Replacements in a nanobody designed against Vibrio GlpE

Target, the thiosulfate sulfurtransferase GlpE from Vibrio: MEEIQRISVHQAHQMQSAQQARLVDTRDIQAFTLAHAVGAFHLTNQSIAEFMNSVEFDDPILVMCYHGISSVGVAQYLLNQGFEQVFSVDGGFEAWQRQQLPIEGQE

Starting binder, a 117-residue nanobody: QVQLQESGGGLVQAGGSLRLSCAASGSGFSEFLIGWYRQAPGKQRELVAVISSGSTFYADSVKGRFTISRDNAKNTVYLQMDSLRPEDTAVYYCNALNLAFGGRSYWGQGTQVTVSS

The two are predicted to dock like this:
Amino acid sequence: MEEIQRISVHQAHQMQSAQQARLVDTRDIQAFTLAHAVGAFHLTNQSIAEFMNSVEFDDPILVMCYHGISSVGVAQYLLNQGFEQVFSVDGGFEAWQRQQLPIEGQE
Amino acid sequence: QVQLQESGGGLVQAGGSLRLSCAASGSGFSEFLIGWYRQAPGKQRELVAVISSGSTFYADSVKGRFTISRDNAKNTVYLQMDSLRPEDTAVYYCNALNLAFGGRSYWGQGTQVTVSS
């Protein structure tokens, strides 16, 4: 098991805004629908195969959960599938909101 | 918790077909992402195919030849392998993932597929 690389919400925002990484959100559908980082892909058991078809194995993938804990396990899963650059977003969506980074949703 | 059992492996001539089964026991099978992986002697385990509730992903090396499918009523995932080649020879493993469990996955014990030329 490789050590999972972590990235701050600020750096994640910079990479996604520059189209240098794919940001995925692993929170439940209700939380995602209410508010999520702009451009985040909602990664679920149902959508993960679709996501894998939409990226290359060497594309950086940034994994966000609510607090930055469960995203570590999801990042490990993606690395095990052959993806080369997978990061867990420290602090998750809670930190993203606290830093007032861009969001979208029903609000 | 889920337990996985692979079956359907065997010896087949190049160009032939096999159908692997991955039977699951435990709760929540329909919620799991199920995948097939393979490991040839002296090589690392590699992804073959993944199925979620309606979407599939295939490794380039098997696209057009292998088909993954799921029967939730039987708690079983199948891998139909057509146009088999000697390089498909490997132990094939089934894997189950539920993202709600923090990305933890479960592995079967494997089934041997040998493709002779």
């Amino acid at each position: 098991m490789e050590e999972i690389q972590r990235i701050s919400v600020h750096q994640a925002h910079q990479m996604q805004s520059a189209q240098q990484a794919r940001l995925v959100d692993t929170r439940d559908i209700q939380a995602f629908t209410l508010a999520h980082a702009v451009g985040a892909f909602h990664l679920t058991n149902q959508s993960i195969a679709e996501f894998m078809n939409s990226v290359e194995f060497d594309d950086p993938i940034l994994v966000m959960c609510y607090h930055g804990i469960s995203s570590v396990g999801v990042a490990q899963y993606l690395l095990n599938q052959g993806f080369e650059q997978v990061f867990s977003v420290d602090g998750g969506f809670e930190a993203w909101q606290r830093q007032q980074l861009p969001i979208e949703g029903q609000e | 918790q889920v337990q996985l059992q692979e079956s359907g492996g065997g010896l087949v001539q190049a160009g032939g077909s096999l159908r692997l089964s991955c039977a699951a026991s435990g709760s929540g099978f329909s919620e799991f992402l199920i995948g097939w992986y393979r490991q040839a002697p002296g090589k690392q385990r590699e992804l073959v195919a993944v199925i979620s509730s309606g979407s599939t992903f295939y490794a380039d090396s098997v696209k057009g030849r292998f088909t993954i499918s799921r029967d939730n009523a039987k708690n079983t995932v199948y891998l139909q392998m057509d146009s088999l080649r000697p390089e498909d020879t490997a132990v094939y493993y089934c894997n189950a993932l539920n993202l709600a469990f923090g990305g933890r996955s479960y592995w079967g014990q494997g089934t041997q597929v040998t493709v002779s030329s």

The site comprised a target loop from Leu43 to Gln46, a helical stretch from Ile48 to Asn53, and a helical face bearing Ser70, Gly73, Val74, Tyr77 and Gln81, with Thr26 and Phe57 in other loops. Numbering runs sequentially along each chain rather than by an antibody scheme. All structures and effects on binding came from computational prediction, and none was measured.

At the start, the binder's CDR1 and CDR3 both hydrogen-bonded to target Asn45. CDR2 lay along target Gln46, Met52, Asn53 and Phe57, while framework Tyr37 hydrogen-bonded to target Gln81. Each trial began from the best design so far and was compared with it. All replacements were in the binder.

The first trial, Gly103Leu in CDR3, had a neutral predicted effect. Glycine had only grazed target Gly73, Val74 and Tyr77, whereas leucine packed against the first two. Binder Leu99 lost its own contact with Val74, so the new packing may have been an exchange rather than a gain. The starting design stayed.

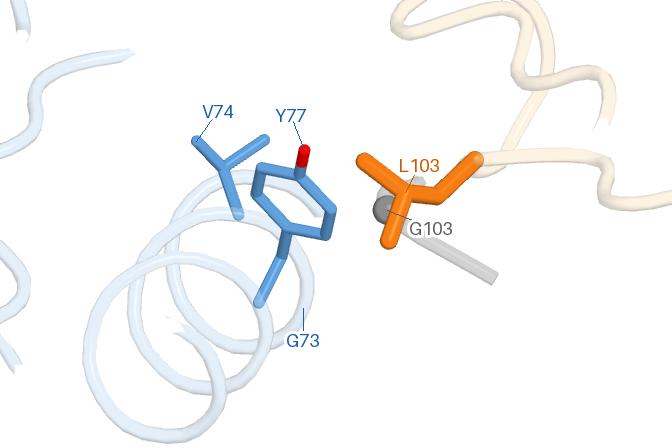
Gly103Leu beside target Gly73, Val74 and Tyr77, with the old side chain gray, the new one orange and target residues blue. In every panel, a dashed line is a polar contact in that particular model; the text follows the consensus of the predictions, so the two can differ.

Trial 2 combined Leu33Phe, Ser55Tyr, Thr56Ile and Asn98Leu, and it underperformed badly in silico. Leu33 in CDR1 had rested on target Ile48 and Tyr77, Ser55 had skimmed the surface, Thr56 had made a backbone hydrogen bond to target Asn53, and Asn98 had bonded to target Asn45. The variant could not be placed reliably. Two new aromatic rings may have crowded the interface, but no single cause could be identified.

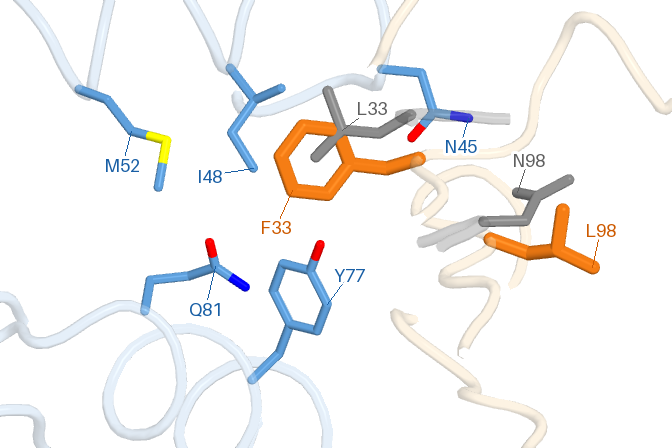
Leu33Phe and Asn98Leu with target Asn45, Ile48, Met52, Tyr77 and Gln81.

Ser53Ala in CDR2, the third trial, left predicted affinity about the same and was not kept. Alanine lay against target Gln46 as serine had, suggesting that this contact did not need the hydroxyl.

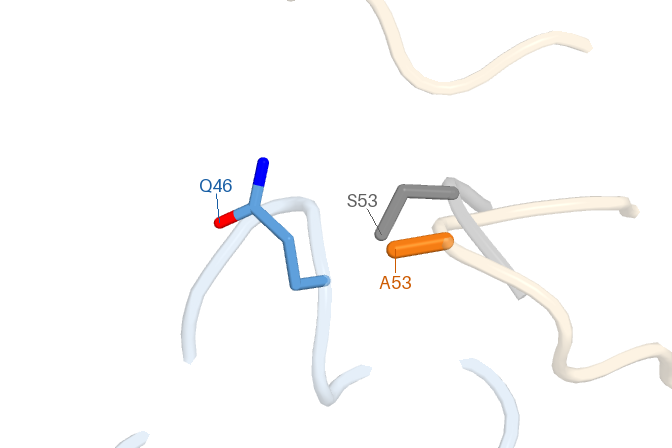
Ser53Ala next to target Gln46.

In trial 4, Leu33Met, Ser55Asp and Gly102Leu together performed on a par with the best design so far and were set aside. Methionine preserved the contacts with target Ile48 and Tyr77. Asp55 settled against target Ala49 and Glu50, bringing two negative charges close. Leu102 covered target Gly73, Val74 and Tyr77, while binder Leu99 traded Leu43 and Val74 for Tyr77. Gains and losses may have cancelled.

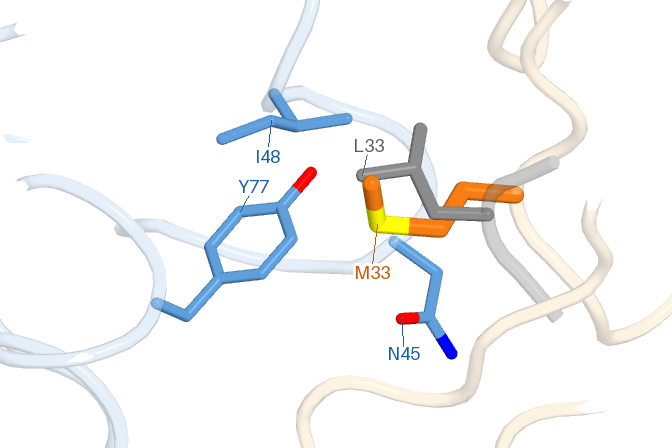
Leu33Met with target Asn45, Ile48 and Tyr77.

Trial 5 introduced Leu33Val, Ser52Asn, Asn98Leu and Gly103Ile, and the predicted effect was negative. Val33 touched target Asn45 and Ile48 but no longer reached Tyr77. Asn52 in CDR2 retained serine's hydrogen bond to the target Gln46 backbone and added one to that of Asn45. Leu98 gave up its bond to Asn45, and Ile103 packed on target Gly73, Val74 and Tyr77. These mixed changes did not clearly explain the decline.

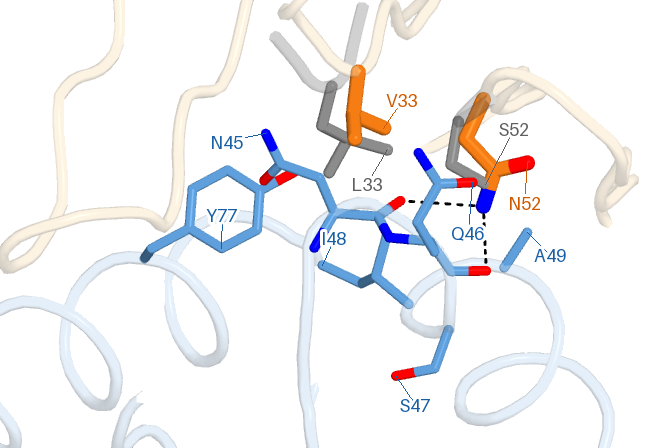
Ser52Asn and Leu33Val beside the target stretch from Asn45 to Ala49, and Tyr77.

With Glu31Arg, Ser53Gly, Leu97Asp and Leu99Ala, trial 6 was expected to reduce affinity. Leu99 had been CDR3's main contact, packing on target Leu43, Thr44, Asn45, Ile48 and Val74 and bonding to Asn45 through its backbone. Alanine held none of this steadily. Arg31 lost the backbone bond to Asn45, Asp97 put a charge against target Tyr77, and the binder shifted, with Gly53 now bonding to target Gln46. Losing the hydrophobic anchor was a plausible cause, though not an isolated one.

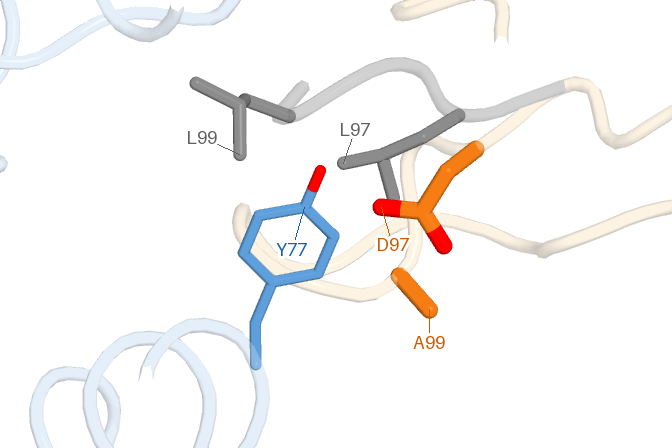
Leu99Ala and Leu97Asp near target Tyr77, with the old binder laid onto the new pose.

Trial 7 made Ser53Glu, Thr56Arg, Phe57Leu and Gly102Asn, with a strongly negative predicted effect. The binder's Phe57 had spread its ring over target Met52, Asn53 and Phe57. Removing that ring while adding two long charged side chains to CDR2 may have disrupted the patch, but the modelled complex was too uncertain to show new contacts.

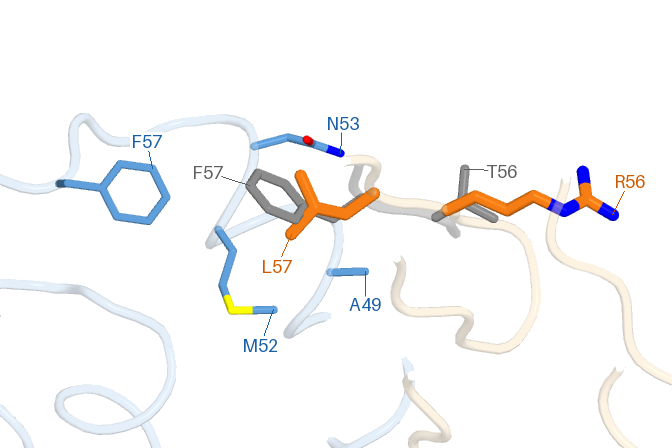
Phe57Leu and Thr56Arg with target Ala49, Met52, Asn53 and Phe57.

Trial 8 tested Ser55Asp alone, and no real change in affinity was expected. Serine had only brushed target Gln46, Ala49 and Glu50. Aspartate placed a like charge near Glu50 at little apparent cost, perhaps because this edge was open to solvent. Serine was retained.

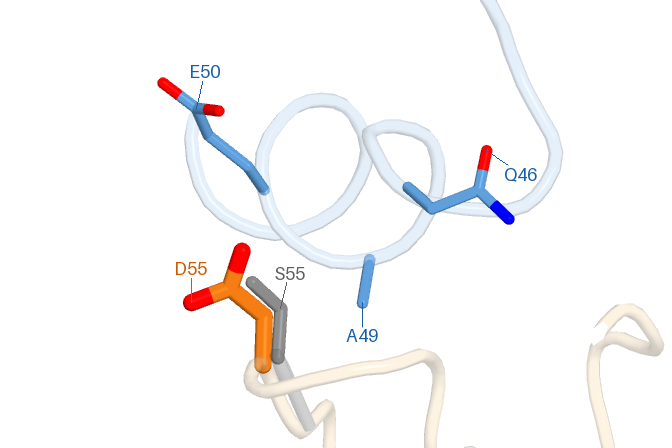
Ser55Asp near target Gln46, Ala49 and Glu50.

Asn98Leu by itself, in trial 9, roughly matched the best design so far in silico and was not adopted. The hydrogen bond to target Asn45 disappeared, but the binder's Leu97 backbone took one up with Asn45 and its Tyr37 gained one with target Tyr77. This apparent compensation suggested that Asn98Leu alone did not account for trials 2 and 5.

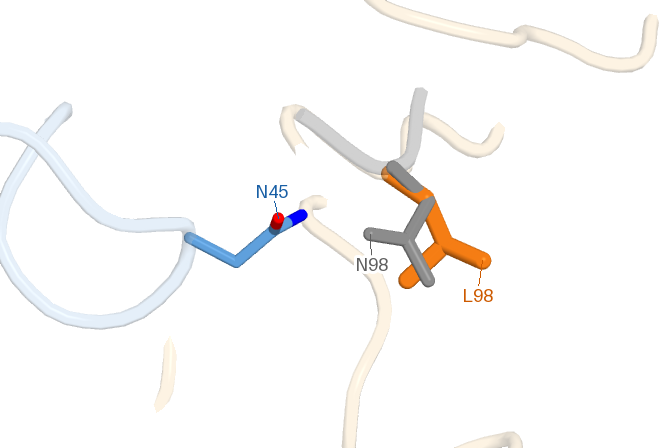
Asn98Leu beside target Asn45.

Trial 10 brought Val50Met, Thr56Val and Leu99Arg, which were expected to reduce affinity sharply. No dependable pose emerged. Val50 in CDR2 had hardly met target Tyr77, and Thr56 had bonded through its backbone. Arginine was the likeliest suspect, since it put a charge where leucine had nestled among target Leu43, Ile48 and Val74.

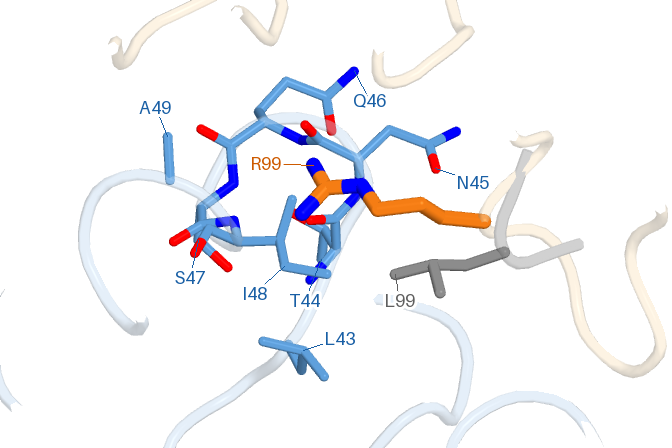
Leu99Arg near target Leu43 through Ala49, with the variant laid onto the earlier design's pose.

Trial 11 was the single replacement Leu33Ala, and it outperformed the best design so far by a wide margin in silico. Leucine's contacts with target Ile48 and Tyr77 gave way to a methyl group against Asn45, and binder Ser52 gained a hydrogen bond to the target Ala49 backbone. Leucine's bulk may have hindered the surrounding loops from seating well, despite the contacts it made. Ala33 was carried forward.

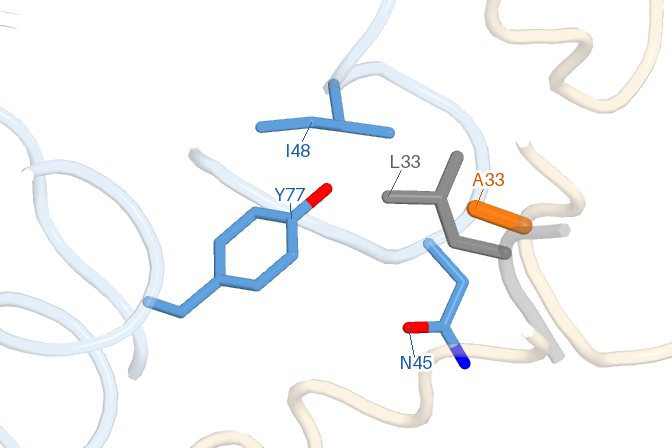
Leu33Ala with target Asn45, Ile48 and Tyr77.

For trial 12, Phe32Lys, Ser52Phe and Phe57Ile, the predicted effect was heavily negative. Phe32 in CDR1 had been marginal, but Ser52 had sat close against target Gln46 and Ala49, and binder Phe57 had covered target Ala49, Met52, Asn53 and Phe57. With no trustworthy pose, crowding at 52 and loss of the ring at 57 both remained possible explanations.

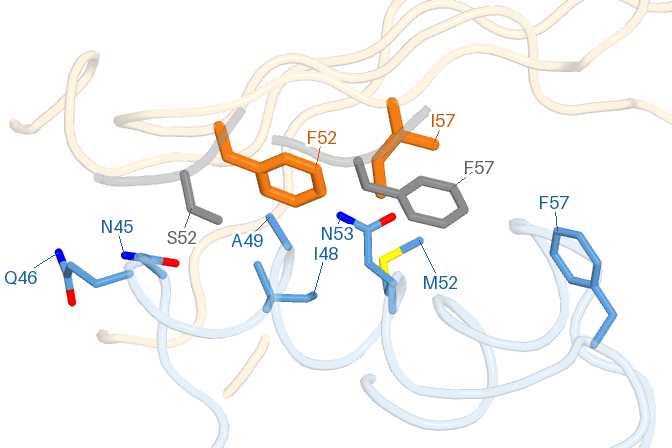
Ser52Phe and Phe57Ile with target Asn45, Gln46, Ile48, Ala49, Met52, Asn53 and Phe57.

Thr56Ala, Leu99Ile and Ser105Glu made up trial 13 and were expected to enhance affinity. Ala56 kept the backbone bond to target Asn53, which evidently did not require threonine. Ile99 preserved the bond to target Asn45 and the packing on Leu43 and Thr44, exchanging Val74 for Thr26 and Ile48. Glu105 in CDR3 reached target Tyr77, where serine had made no lasting contact, and binder Ser53 gained a backbone bond with target Gln46. All three were kept, with the credit undivided.

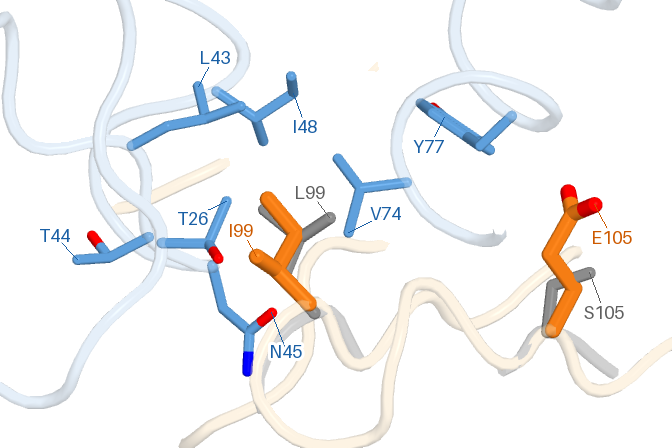
Leu99Ile and Ser105Glu with target Thr26, Leu43, Thr44, Asn45, Ile48, Val74 and Tyr77.

Trial 14 applied Ala33Ser, Ser55Gly and Ala56Thr, and the variant underperformed in silico. Ser33 still touched target Asn45, and Thr56 still bonded to target Asn53. Gly55, however, lost the packing that serine had by then made on target Ala49 and Glu50. Binder Ser52 lost its bond to Ala49, and the backbone bond with target Gln46 moved from binder Ser53 to Gly54. CDR2 may have been seated less firmly.

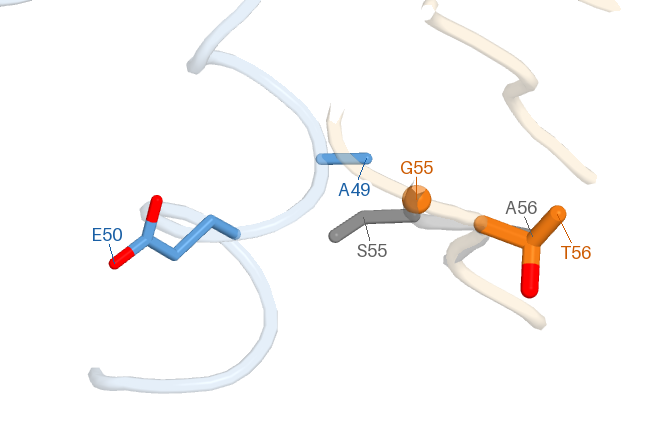
Ala56Thr and Ser55Gly near target Ala49 and Glu50.

In trial 15 came Phe32Leu, Ser52Gly, Phe57Tyr and Gly103Ala, and the predicted effect was positive. Leu32 stayed at the fringe of target Asn45. Gly52 gave up serine's bonds to the target Gln46 and Ala49 backbones. Tyr57 kept a ring on target Ala49, Met52 and Asn53 but left target Phe57. Ala103 added packing on target Val74 and Tyr77, while binder Ile99 lost Ile48 and Gly102 lost a backbone bond with Val74. With so much lost, the contacts did not readily explain the gain. All four were carried forward.

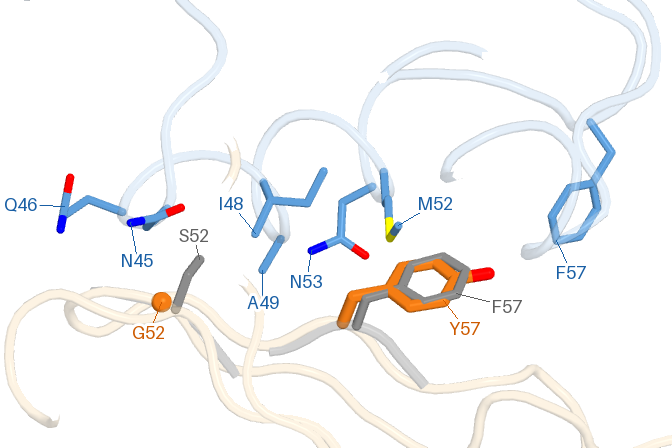
Phe57Tyr and Ser52Gly with target Asn45, Gln46, Ile48, Ala49, Met52, Asn53 and Phe57.

Trial 16, comprising Ala33Met, Asn98Asp, Ile99Val and Gly102Pro, underperformed severely in silico. Met33 reached back to target Ile48 and Tyr77, as leucine once had, and Asp98 kept the bond to target Asn45. Val99 lost target Thr26 and Val74 while gaining Asn45 and Tyr77, and Pro102 pressed on Gly73, Val74 and Tyr77. Binder Glu31 lost a backbone bond to target Gln46, and Tyr37 and Ala103 lost packing on Gln81 and Val74, respectively. Renewed bulk at 33 and a stiffer CDR3 may both have hurt.

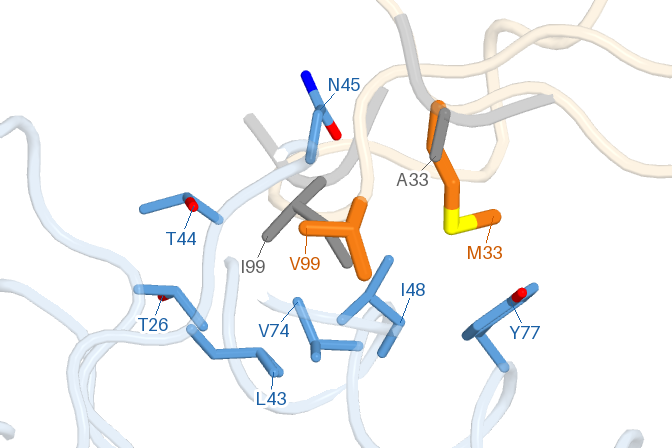
Ile99Val and Ala33Met with target Thr26, Leu43, Thr44, Asn45, Ile48, Val74 and Tyr77.

A reduction in affinity was expected from trial 17, which made Glu31Tyr, Ala33Gln and Phe101Gly. Tyr31 maintained the backbone bonds to target Asn45 and Gln46, and position 101 in CDR3 only grazed target Ser70 either way. Gln33 extended to target Ile48, which binder Ile99 also regained. The result fitted a preference for a small residue at 33, without isolating it.

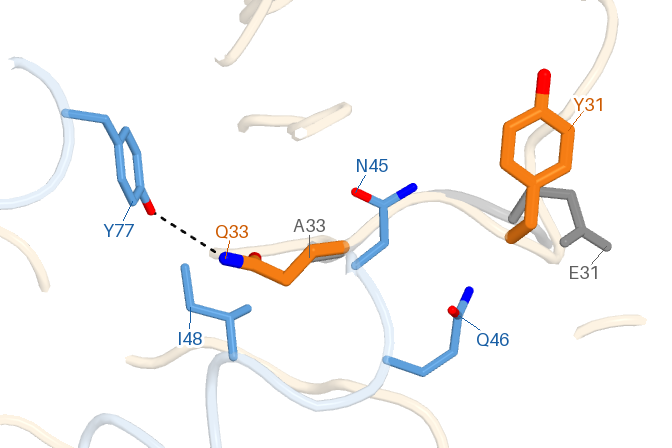
Ala33Gln and Glu31Tyr with target Asn45, Gln46, Ile48 and Tyr77.

Trial 18 joined Ala33Glu, Ala56Ile, Ile99Ser and Gly102Tyr, and its predicted effect was strongly negative. The binder could not be positioned with confidence. Serine removed the hydrophobic side chain that had lain on target Thr26, Leu43, Thr44 and Val74, while glutamate put a charge where Ala33 had met target Asn45. Either could have been damaging, as could the added bulk at 56 and 102.

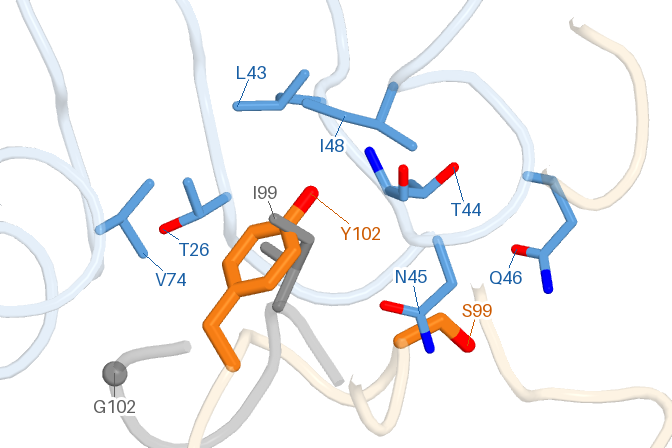
Ile99Ser and Gly102Tyr near target Thr26, Leu43 through Gln46, Ile48 and Val74, with the variant laid onto the earlier design's pose.

Leu32Tyr, in trial 19, had a neutral predicted effect and was not kept. Both side chains scarcely reached target Asn45. Binder Tyr37 and Ile99 lost packing on target Gln81 and Leu43, respectively, with little apparent consequence.

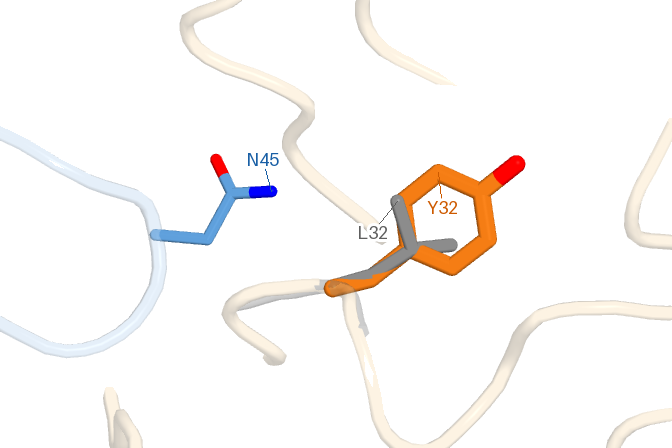
Leu32Tyr beside target Asn45.

The overall best was the design from trial 15, carrying Phe32Leu, Leu33Ala, Ser52Gly, Thr56Ala, Phe57Tyr, Leu99Ile, Gly103Ala and Ser105Glu. It far outperformed the starting binder in silico, and its interface was predicted with confidence.

Final sequence: QVQLQESGGGLVQAGGSLRLSCAASGSGFSELAIGWYRQAPGKQRELVAVIGSGSAYYADSVKGRFTISRDNAKNTVYLQMDSLRPEDTAVYYCNALNIAFGAREYWGQGTQVTVSS

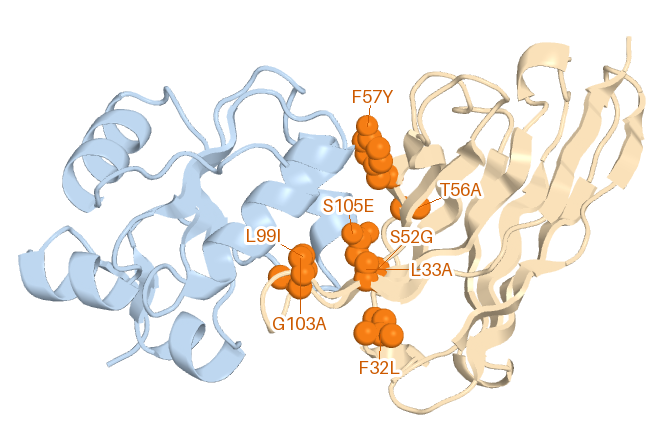
The whole final complex, with the target pale blue, the binder pale orange and side chains that differ from the start as orange spheres.

Against this target, the predictions favored alanine at binder position 33, next to target Asn45, the one gain traced to a single replacement. They favored leucine or isoleucine at 99, against target Leu43, Thr44 and Val74, and an aromatic ring at 57, over target Ala49, Met52 and Asn53. Small residues at 52 and 56 accompanied improvements, although these preferences, like those at 57 and 99, rested on combined replacements. Backbone hydrogen bonds from binder 31, 56 and 99 held target Asn45, Gln46 and Asn53 and survived some side-chain changes. Binder Leu97, Ala103 and Glu105 covered target Tyr77, while framework Tyr37 and Leu47 met target Gln81 and Met52.

The predictions argued against bulk at 33 or 52, a small or charged residue at 99, and loss of the ring at 57. Extra packing from large residues at 102 or 103 brought no predicted gain, and single replacements at 32, 53, 55 and 98 made little difference. Overall, they favored a few hydrophobic anchors with small neighbors over simply adding contacts.